Substitutions in a minibinder against a Ruminococcus HicB antitoxin

The target is a HicB family antitoxin from Ruminococcus, or possibly one domain of it: MAKTIYTQFDEMVNYDNIVIVGVKPIFEEDENDEGKVSVLLDYEMFGRDVTGMEIPFGLYSTREEAEKAVKALHEWFSNQAYAVYEVPKPEGADT

The starting design is an 83-residue minibinder: SLADMFRIDSVEFSPLRRLDERRYEGIATVRATVLGRPRVRVFVVEGTLEEDDDGILFQNMDGIDKNGDIKTFYIKASNLDLQ

Computed backbone of the complex, before any changes:
Amino acid sequence: MAKTIYTQFDEMVNYDNIVIVGVKPIFEEDENDEGKVSVLLDYEMFGRDVTGMEIPFGLYSTREEAEKAVKALHEWFSNQAYAVYEVPKPEGADT
Amino acid sequence: SLADMFRIDSVEFSPLRRLDERRYEGIATVRATVLGRPRVRVFVVEGTLEEDDDGILFQNMDGIDKNGDIKTFYIKASNLDLQ
């Protein structure tokens, strides 16, 4: 049965086409005449599809939240209780 | 483009409080775009003025988690309000 992931970005992703689910940090750098900044902004839960394309599933402020989301997806797949999984929002979102 | 999805839009520093001869602390407010969405992150930062007085390398005072995630800011001293 086809399984669908509803991402934090309101996208429907076919789980059968995903070969890897993981977490990665999002770093951004900026450098100009005034200085240099390197900042960890978020942790991204992502899937990588069969073509090698990385698809963002959600953003979290801590690695632990993102990893918990990955584990929750695994539990959903193992239980097979319903066809659509909604990626959890982070706690305290939209402040 | 990638720059439209991931960028730092601004970094603002509070007036910096002197802790000792060359150490300062304050608040850094970072406004950024991540996956096309606005993000605001506020850091307590501490840094040391370099011996040539050129700039300060700040680190986030909230600590470095055990995974080694480090936030750094190197800012020329002329762009800071040093108390």
């Amino acid at each position: 049965m086809a399984k669908t992931i509803y991402t934090q970005f309101d996208e429907m992703v076919n789980y059968d086409n995903i070969v890897i689910v993981g977490v990665k940090p999002i770093f951004e750098e900026d450098e100009n005449d005034e200085g240099k900044v390197s900042v960890l902004l978020d942790y991204e839960m992502f899937g990588r599809d069969v073509t090698g394309m990385e698809i963002p599933f959600g953003l979290y402020s801590t690695r632990e939240e993102a990893e918990k989301a990955v584990k929750a997806l695994h539990e959903w797949f193992s239980n097979q209780a319903y066809a659509v999984y909604e990626v959890p929002k982070p706690e305290g979102a939209d402040t | 483009s990638l720059a439209d999805m991931f960028r730092i839009d601004s970094v603002e520093f509070s007036p910096l409080r002197r802790l000792d001869e060359r150490r300062y602390e304050g608040i850094a407010t970072v406004r950024a775009t991540v996956l096309g969405r606005p993000r605001v992150r506020v850091f307590v930062v501490e840094g040391t003025l370099e011996e040539d007085d050129d700039g300060i390398l700040f680190q986030n005072m909230d600590g470095i988690d055990k995974n080694g995630d480090i936030k750094t800011f190197y800012i020329k001293a002329s762009n800071l309000d040093l108390q």

The site centers on the target strands running from Ile26 to Glu44, with an acidic turn at Asp33 and Glu34, and extends to Phe9, Pro56 and Leu59. The binder's sixth strand pairs with the target backbone at Lys36 and Ser38. All structures and binding effects described here are computed, and none has been measured.

The first mutant carries R39D, which reverses the charge of a binder arginine salt-bridged to target Asp42. Predicted affinity goes down relative to the start. No reliable pose emerges, but an aspartate here would presumably repel the acid that the arginine attracts.

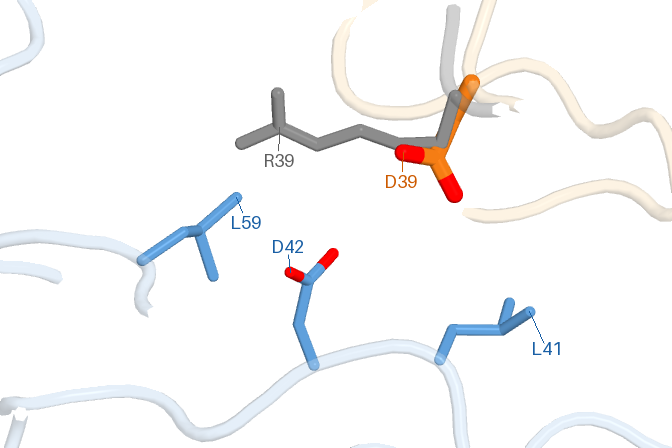
R39D overlaid on the earlier pose near target Leu41, Asp42 and Leu59, with the old side chain gray, the new one orange and target residues blue. In every panel, a dashed line is a polar contact in that particular model; the text goes by what most predictions agree on, which may be fewer bonds.

L35I alters a binder loop residue that rests against target Phe9, Pro56 and Leu59. The mutant is predicted to associate less readily than the running best. Its placement is uncertain, though branching closer to the backbone may fit this hydrophobic patch poorly.

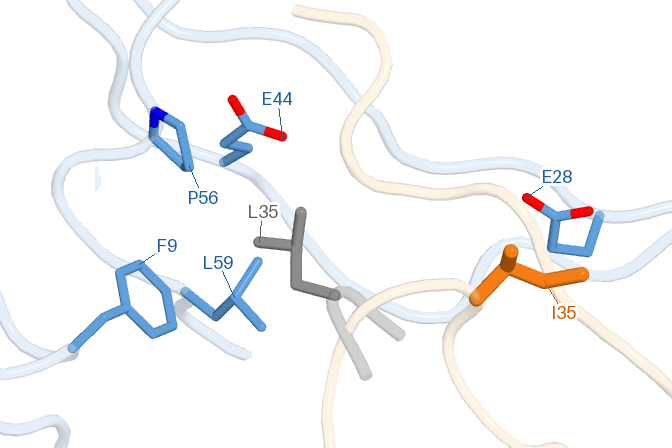
L35I overlaid on the earlier pose near target Phe9, Pro56 and Leu59.

L35Y changes the same leucine, while R41M replaces an arginine that bonds to the target's Leu41 backbone and pairs with its Asp42. The modelled grip loosens, and no clear binding mode remains. Methionine cannot make those polar contacts and tyrosine may crowd the patch, so either could be responsible.

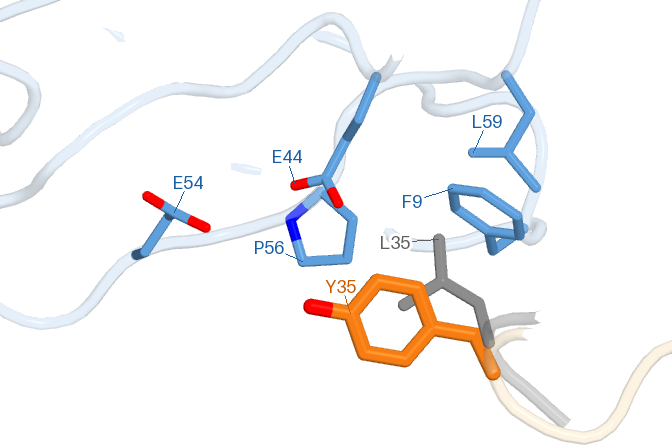
L35Y overlaid on the earlier pose near target Phe9, Pro56 and Leu59.

I8G, V34Y and N79D come together. Binder Ile8 lies along target Glu28 to Asp30 and Val37, Val34 meets target Leu41 and Leu59, and Asn79 bonds to the backbone of target Glu34. The result is a weaker predicted binder, with unresolved contacts. Lost packing at 8, crowding at 34 and charge repulsion at 79 are all plausible.

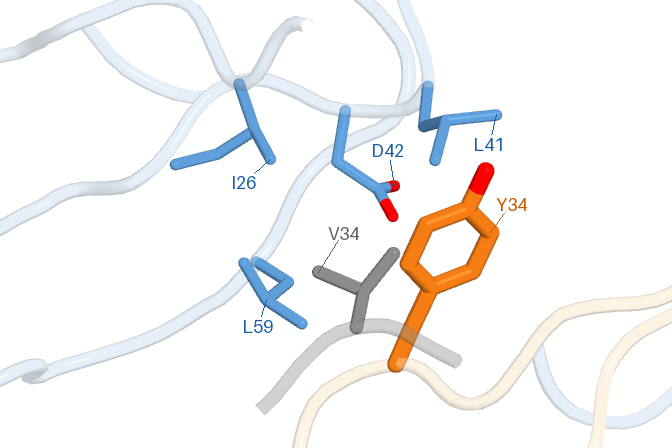
V34Y overlaid on the earlier pose near target Ile26, Leu41, Asp42 and Leu59.

D62Y and K76R replace an aspartate with no stable target contact and a lysine that hydrogen-bonds to the backbone of target Asp33 and Glu34. Predicted affinity falls. Without a dependable pose, the contacts cannot say why.

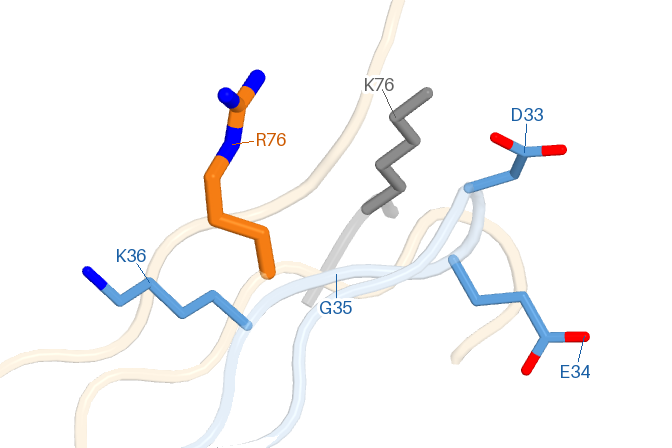
K76R overlaid on the earlier pose beside target Asp33 to Lys36.

R37P and I75K change an arginine lying against target Phe9 and an isoleucine that grazes target Glu34, Gly35 and Val37. This mutant is expected to bind less readily than the running best. Its position on the target is unclear; proline may disrupt the binder's fourth strand, but the lysine could also contribute.

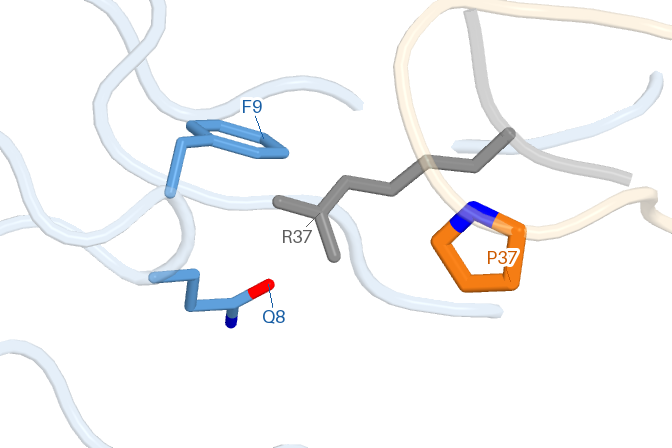
R37P overlaid on the earlier pose near target Gln8 and Phe9.

F6W, R39H and F43R alter the binder's contacts with target Ile26 and Glu28, with Asp42, and with Val39, respectively. The computed hold weakens, leaving no trustworthy pose. Losing a salt bridge or placing a charge against valine could explain it, as could the larger ring.

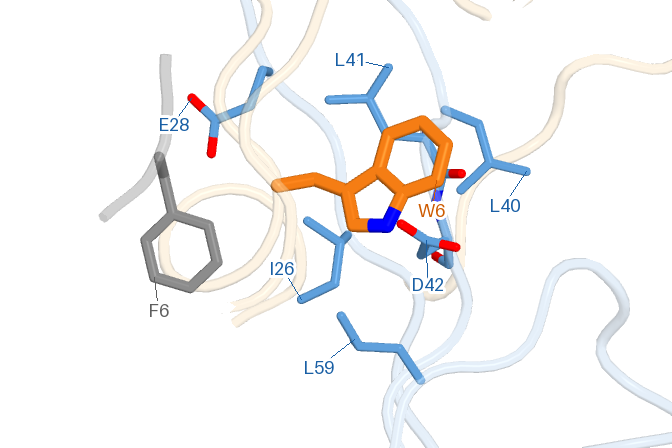
F6W overlaid on the earlier pose near target Ile26, Glu28 and Leu41.

K71V replaces a sixth-strand lysine that leans on target Val39 and Leu40. With valine there, the design becomes a weaker predicted binder. The new contacts are uncertain, so it is only a guess that the branched side chain fits poorly beside the paired strands.

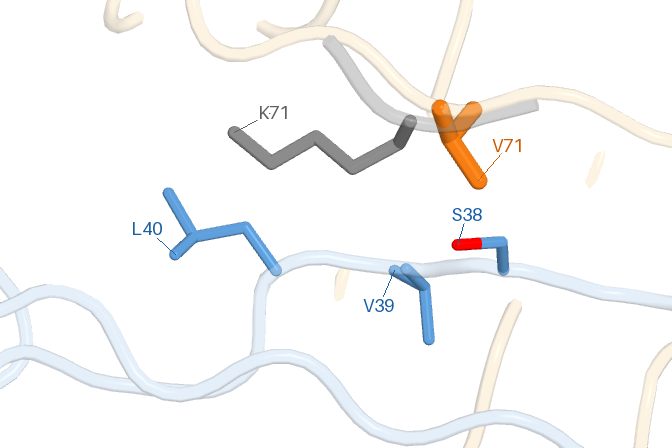
K71V beside target Ser38, Val39 and Leu40.

Y74T and K76Y affect the same strand, where Tyr74 pairs with the backbone of target Lys36 and Lys76 holds the target's acidic turn. Predicted affinity drops, and the mutant finds no convincing placement. Removing a positive charge near that turn is one possible cause. The starting design is still the running best.

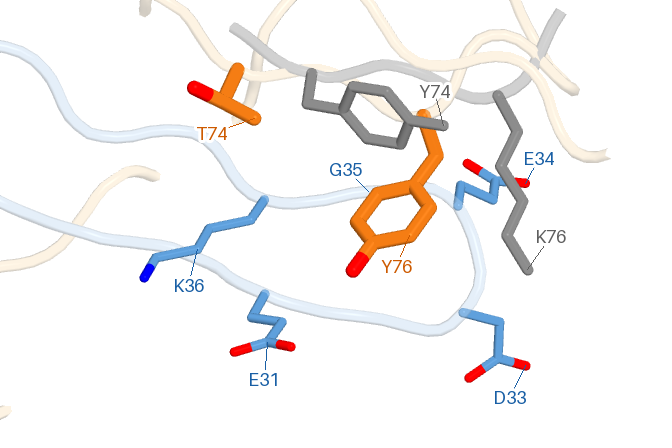
K76Y and Y74T near target Asp33, Glu34 and Lys36.

F6T, D69N and N79K are combined next. Binder Phe6 covers target Ile26 and Glu28, Asp69 touches target Leu40 and hydrogen-bonds to target Tyr43, and Asn79 bonds to the backbone of target Glu34. The mutant is predicted to associate far more readily and becomes the running best. Thr6 only brushes its neighbors, Asn69 has no persistent target contact, and Lys79 lies against Glu34 without the hydrogen bond, while binder Val34 gains contact with target Asp42. These contacts hardly explain so large a gain. A more positive binder may suit this acidic site, but no single substitution can be credited.

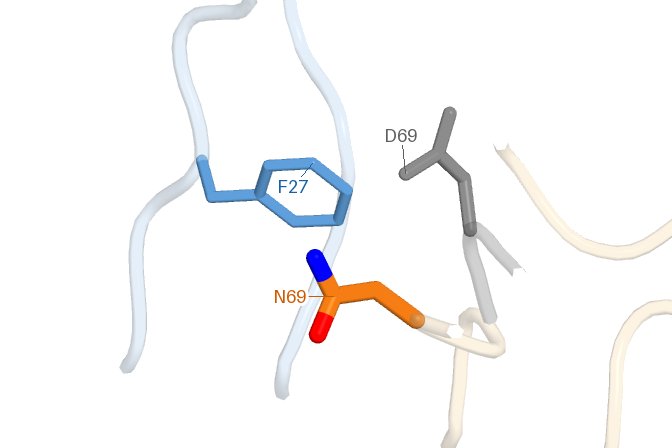
D69N near target Phe27, with the old binder overlaid on the new pose.

A32L enlarges a binder alanine that sits against target Leu41. The modelled grip loosens sharply, and no credible pose survives. The likely reason is that this close approach leaves room for a methyl group but not for leucine.

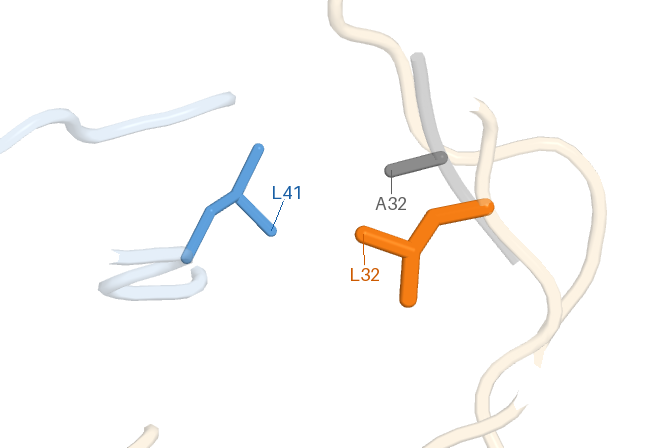
A32L beside target Leu41.

R7Y, V34N and R41N change an arginine that skims target Glu28, a valine against target Leu41, Asp42 and Leu59, and an arginine bonded to target Leu41 and Asp42. Once they are introduced, predicted binding is far weaker. The pose is undetermined, but a polar group in the hydrophobic patch and the loss of a salt bridge could both be costly.

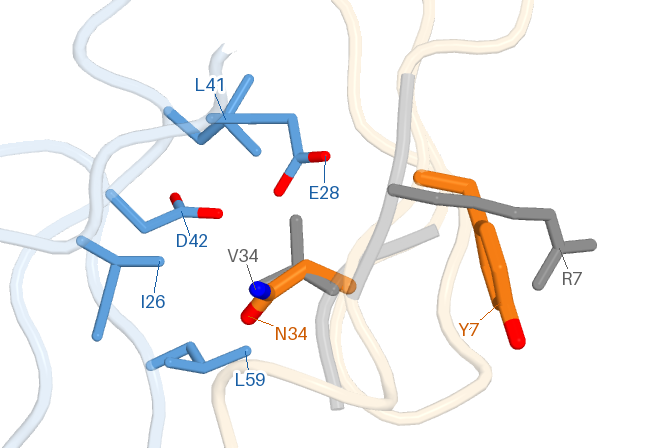
V34N and R7Y near target Glu28, Leu41, Asp42 and Leu59.

I75S and K76E replace an isoleucine at the interface's fringe and the lysine that now lies against target Asp33 and Glu34, pairing with the latter's backbone. Predicted affinity goes down. Ser75 makes no lasting contact, and Glu76 still touches Glu34 but loses the backbone bond and the Asp33 contact. Repulsion from the acidic turn is a reasonable inference, though the serine may share the blame.

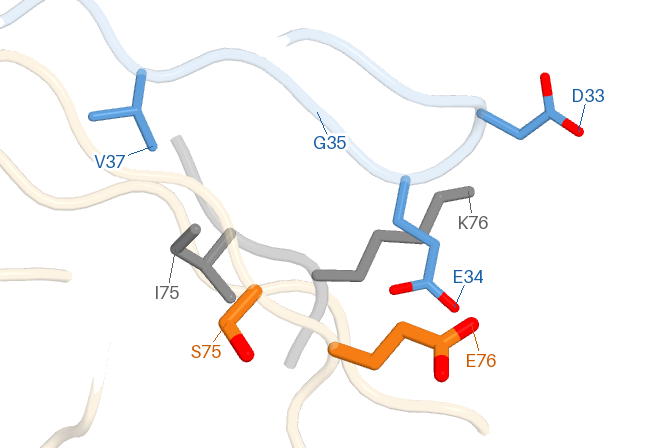
K76E and I75S near target Asp33, Glu34, Gly35 and Val37.

D65A removes a binder acid with no regular target contact, and K76R again changes the lysine at the acidic turn. The mutant is computed to associate more readily, and both substitutions are carried forward. Ala65 stays out of steady contact, while Arg76 keeps the backbone bond and packing with target Glu34. Shedding a negative charge may help at a distance. K76R also appeared in a losing mutant, with another partner and background, so its own effect is unknown.

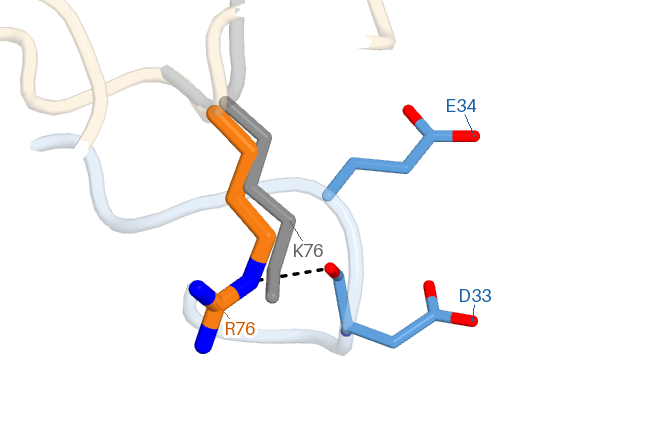
K76R beside target Asp33 and Glu34.

R7I, I70R and R76L follow. Binder Arg7 lightly touches target Glu28, Ile70 rests on target Phe27 and pairs with the backbone of target Leu40, and Arg76 holds target Glu34. The predicted grip is greatly loosened. Ile7 and Leu76 keep their predecessors' contacts, but Arg70 loses both the packing and the backbone bond. New contacts from binder Asn67 to target Thr62, and from binder Lys71 to target Val39 and Leu40, do not compensate. Position 70 is the natural suspect, although the charges lost at 7 and 76 may matter too.

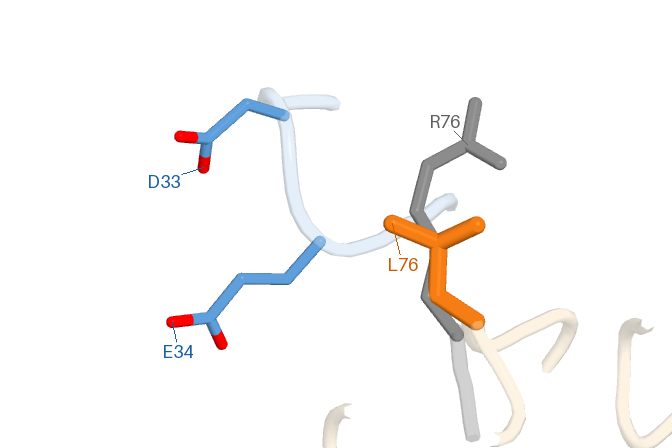
R76L beside target Asp33 and Glu34.

K71A shortens a lysine that, in the running best, only grazes target Ser38 and Val39. The design becomes a tighter predicted binder and is carried forward. Ala71 settles against Val39, which binder Phe73 no longer covers. Binder Val34 reaches target Ile26, binder Asn67 meets target Thr62, and binder Asn69 bonds to the backbone of target Ser61. A small side chain probably lets the surfaces seat more closely, which would also fit the loss with valine in the starting background.

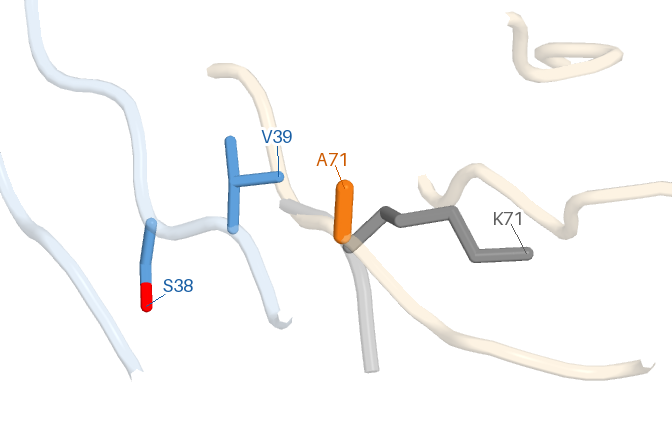
K71A beside target Ser38 and Val39.

Y74E replaces the tyrosine whose backbone pairs with target Lys36. Predicted affinity stays about the same, and the running best keeps tyrosine. Glu74 preserves the backbone bond, while binder Ile8 loses contact with target Glu29. Position 74 appears to contribute mainly through its main chain.

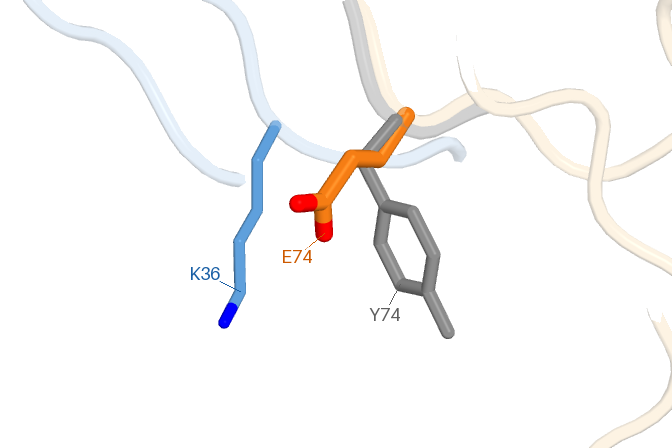
Y74E beside target Lys36.

The best design overall carries F6T, D65A, D69N, K71A, K76R and N79K. It has a confidently modelled interface and is predicted to bind far better than the start. Its sequence is: SLADMTRIDSVEFSPLRRLDERRYEGIATVRATVLGRPRVRVFVVEGTLEEDDDGILFQNMDGIAKNGNIATFYIRASKLDLQ

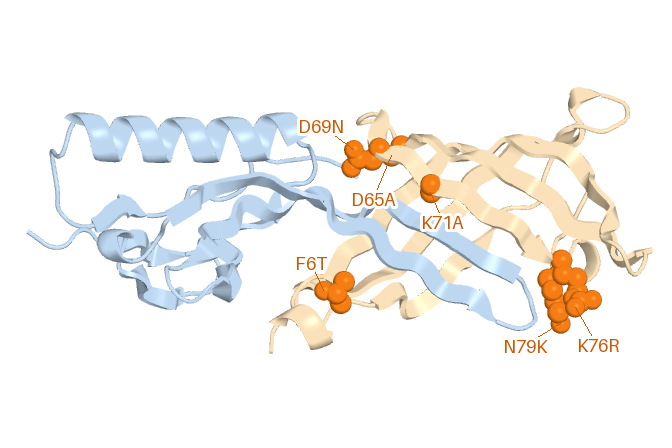
The whole final complex, with the target pale blue, the binder pale orange and side chains that differ from the start as orange spheres.

The predictions favor a binder that pairs a strand with the target, using the backbones of binder positions 70, 72, 74 and 76 against target Leu40, Ser38, Lys36 and Glu34. Along that strand they prefer alanine at 71 to lysine, disfavor valine there, and tolerate glutamate at 74. Combined substitutions suggest keeping a hydrophobic residue at 70 for target Phe27 and positive residues at 76 and 79 near the acidic turn.

Beside the strand, the favored surface is closely fitted and nonpolar: binder Ala32 and Val34 against target Leu41, and binder Leu35 against target Phe9, Pro56 and Leu59. Binder Arg39 and Arg41 both pair with target Asp42. Single substitutions support the choices at 32, 35 and 39, whereas the evidence at 34 and 41 comes from combinations. The predictions argue against extra bulk at 32, isoleucine at 35, and acidic side chains facing Asp42 or the turn. Fewer acids on the binder seem helpful, but positive charge is best kept away from its hydrophobic contact positions.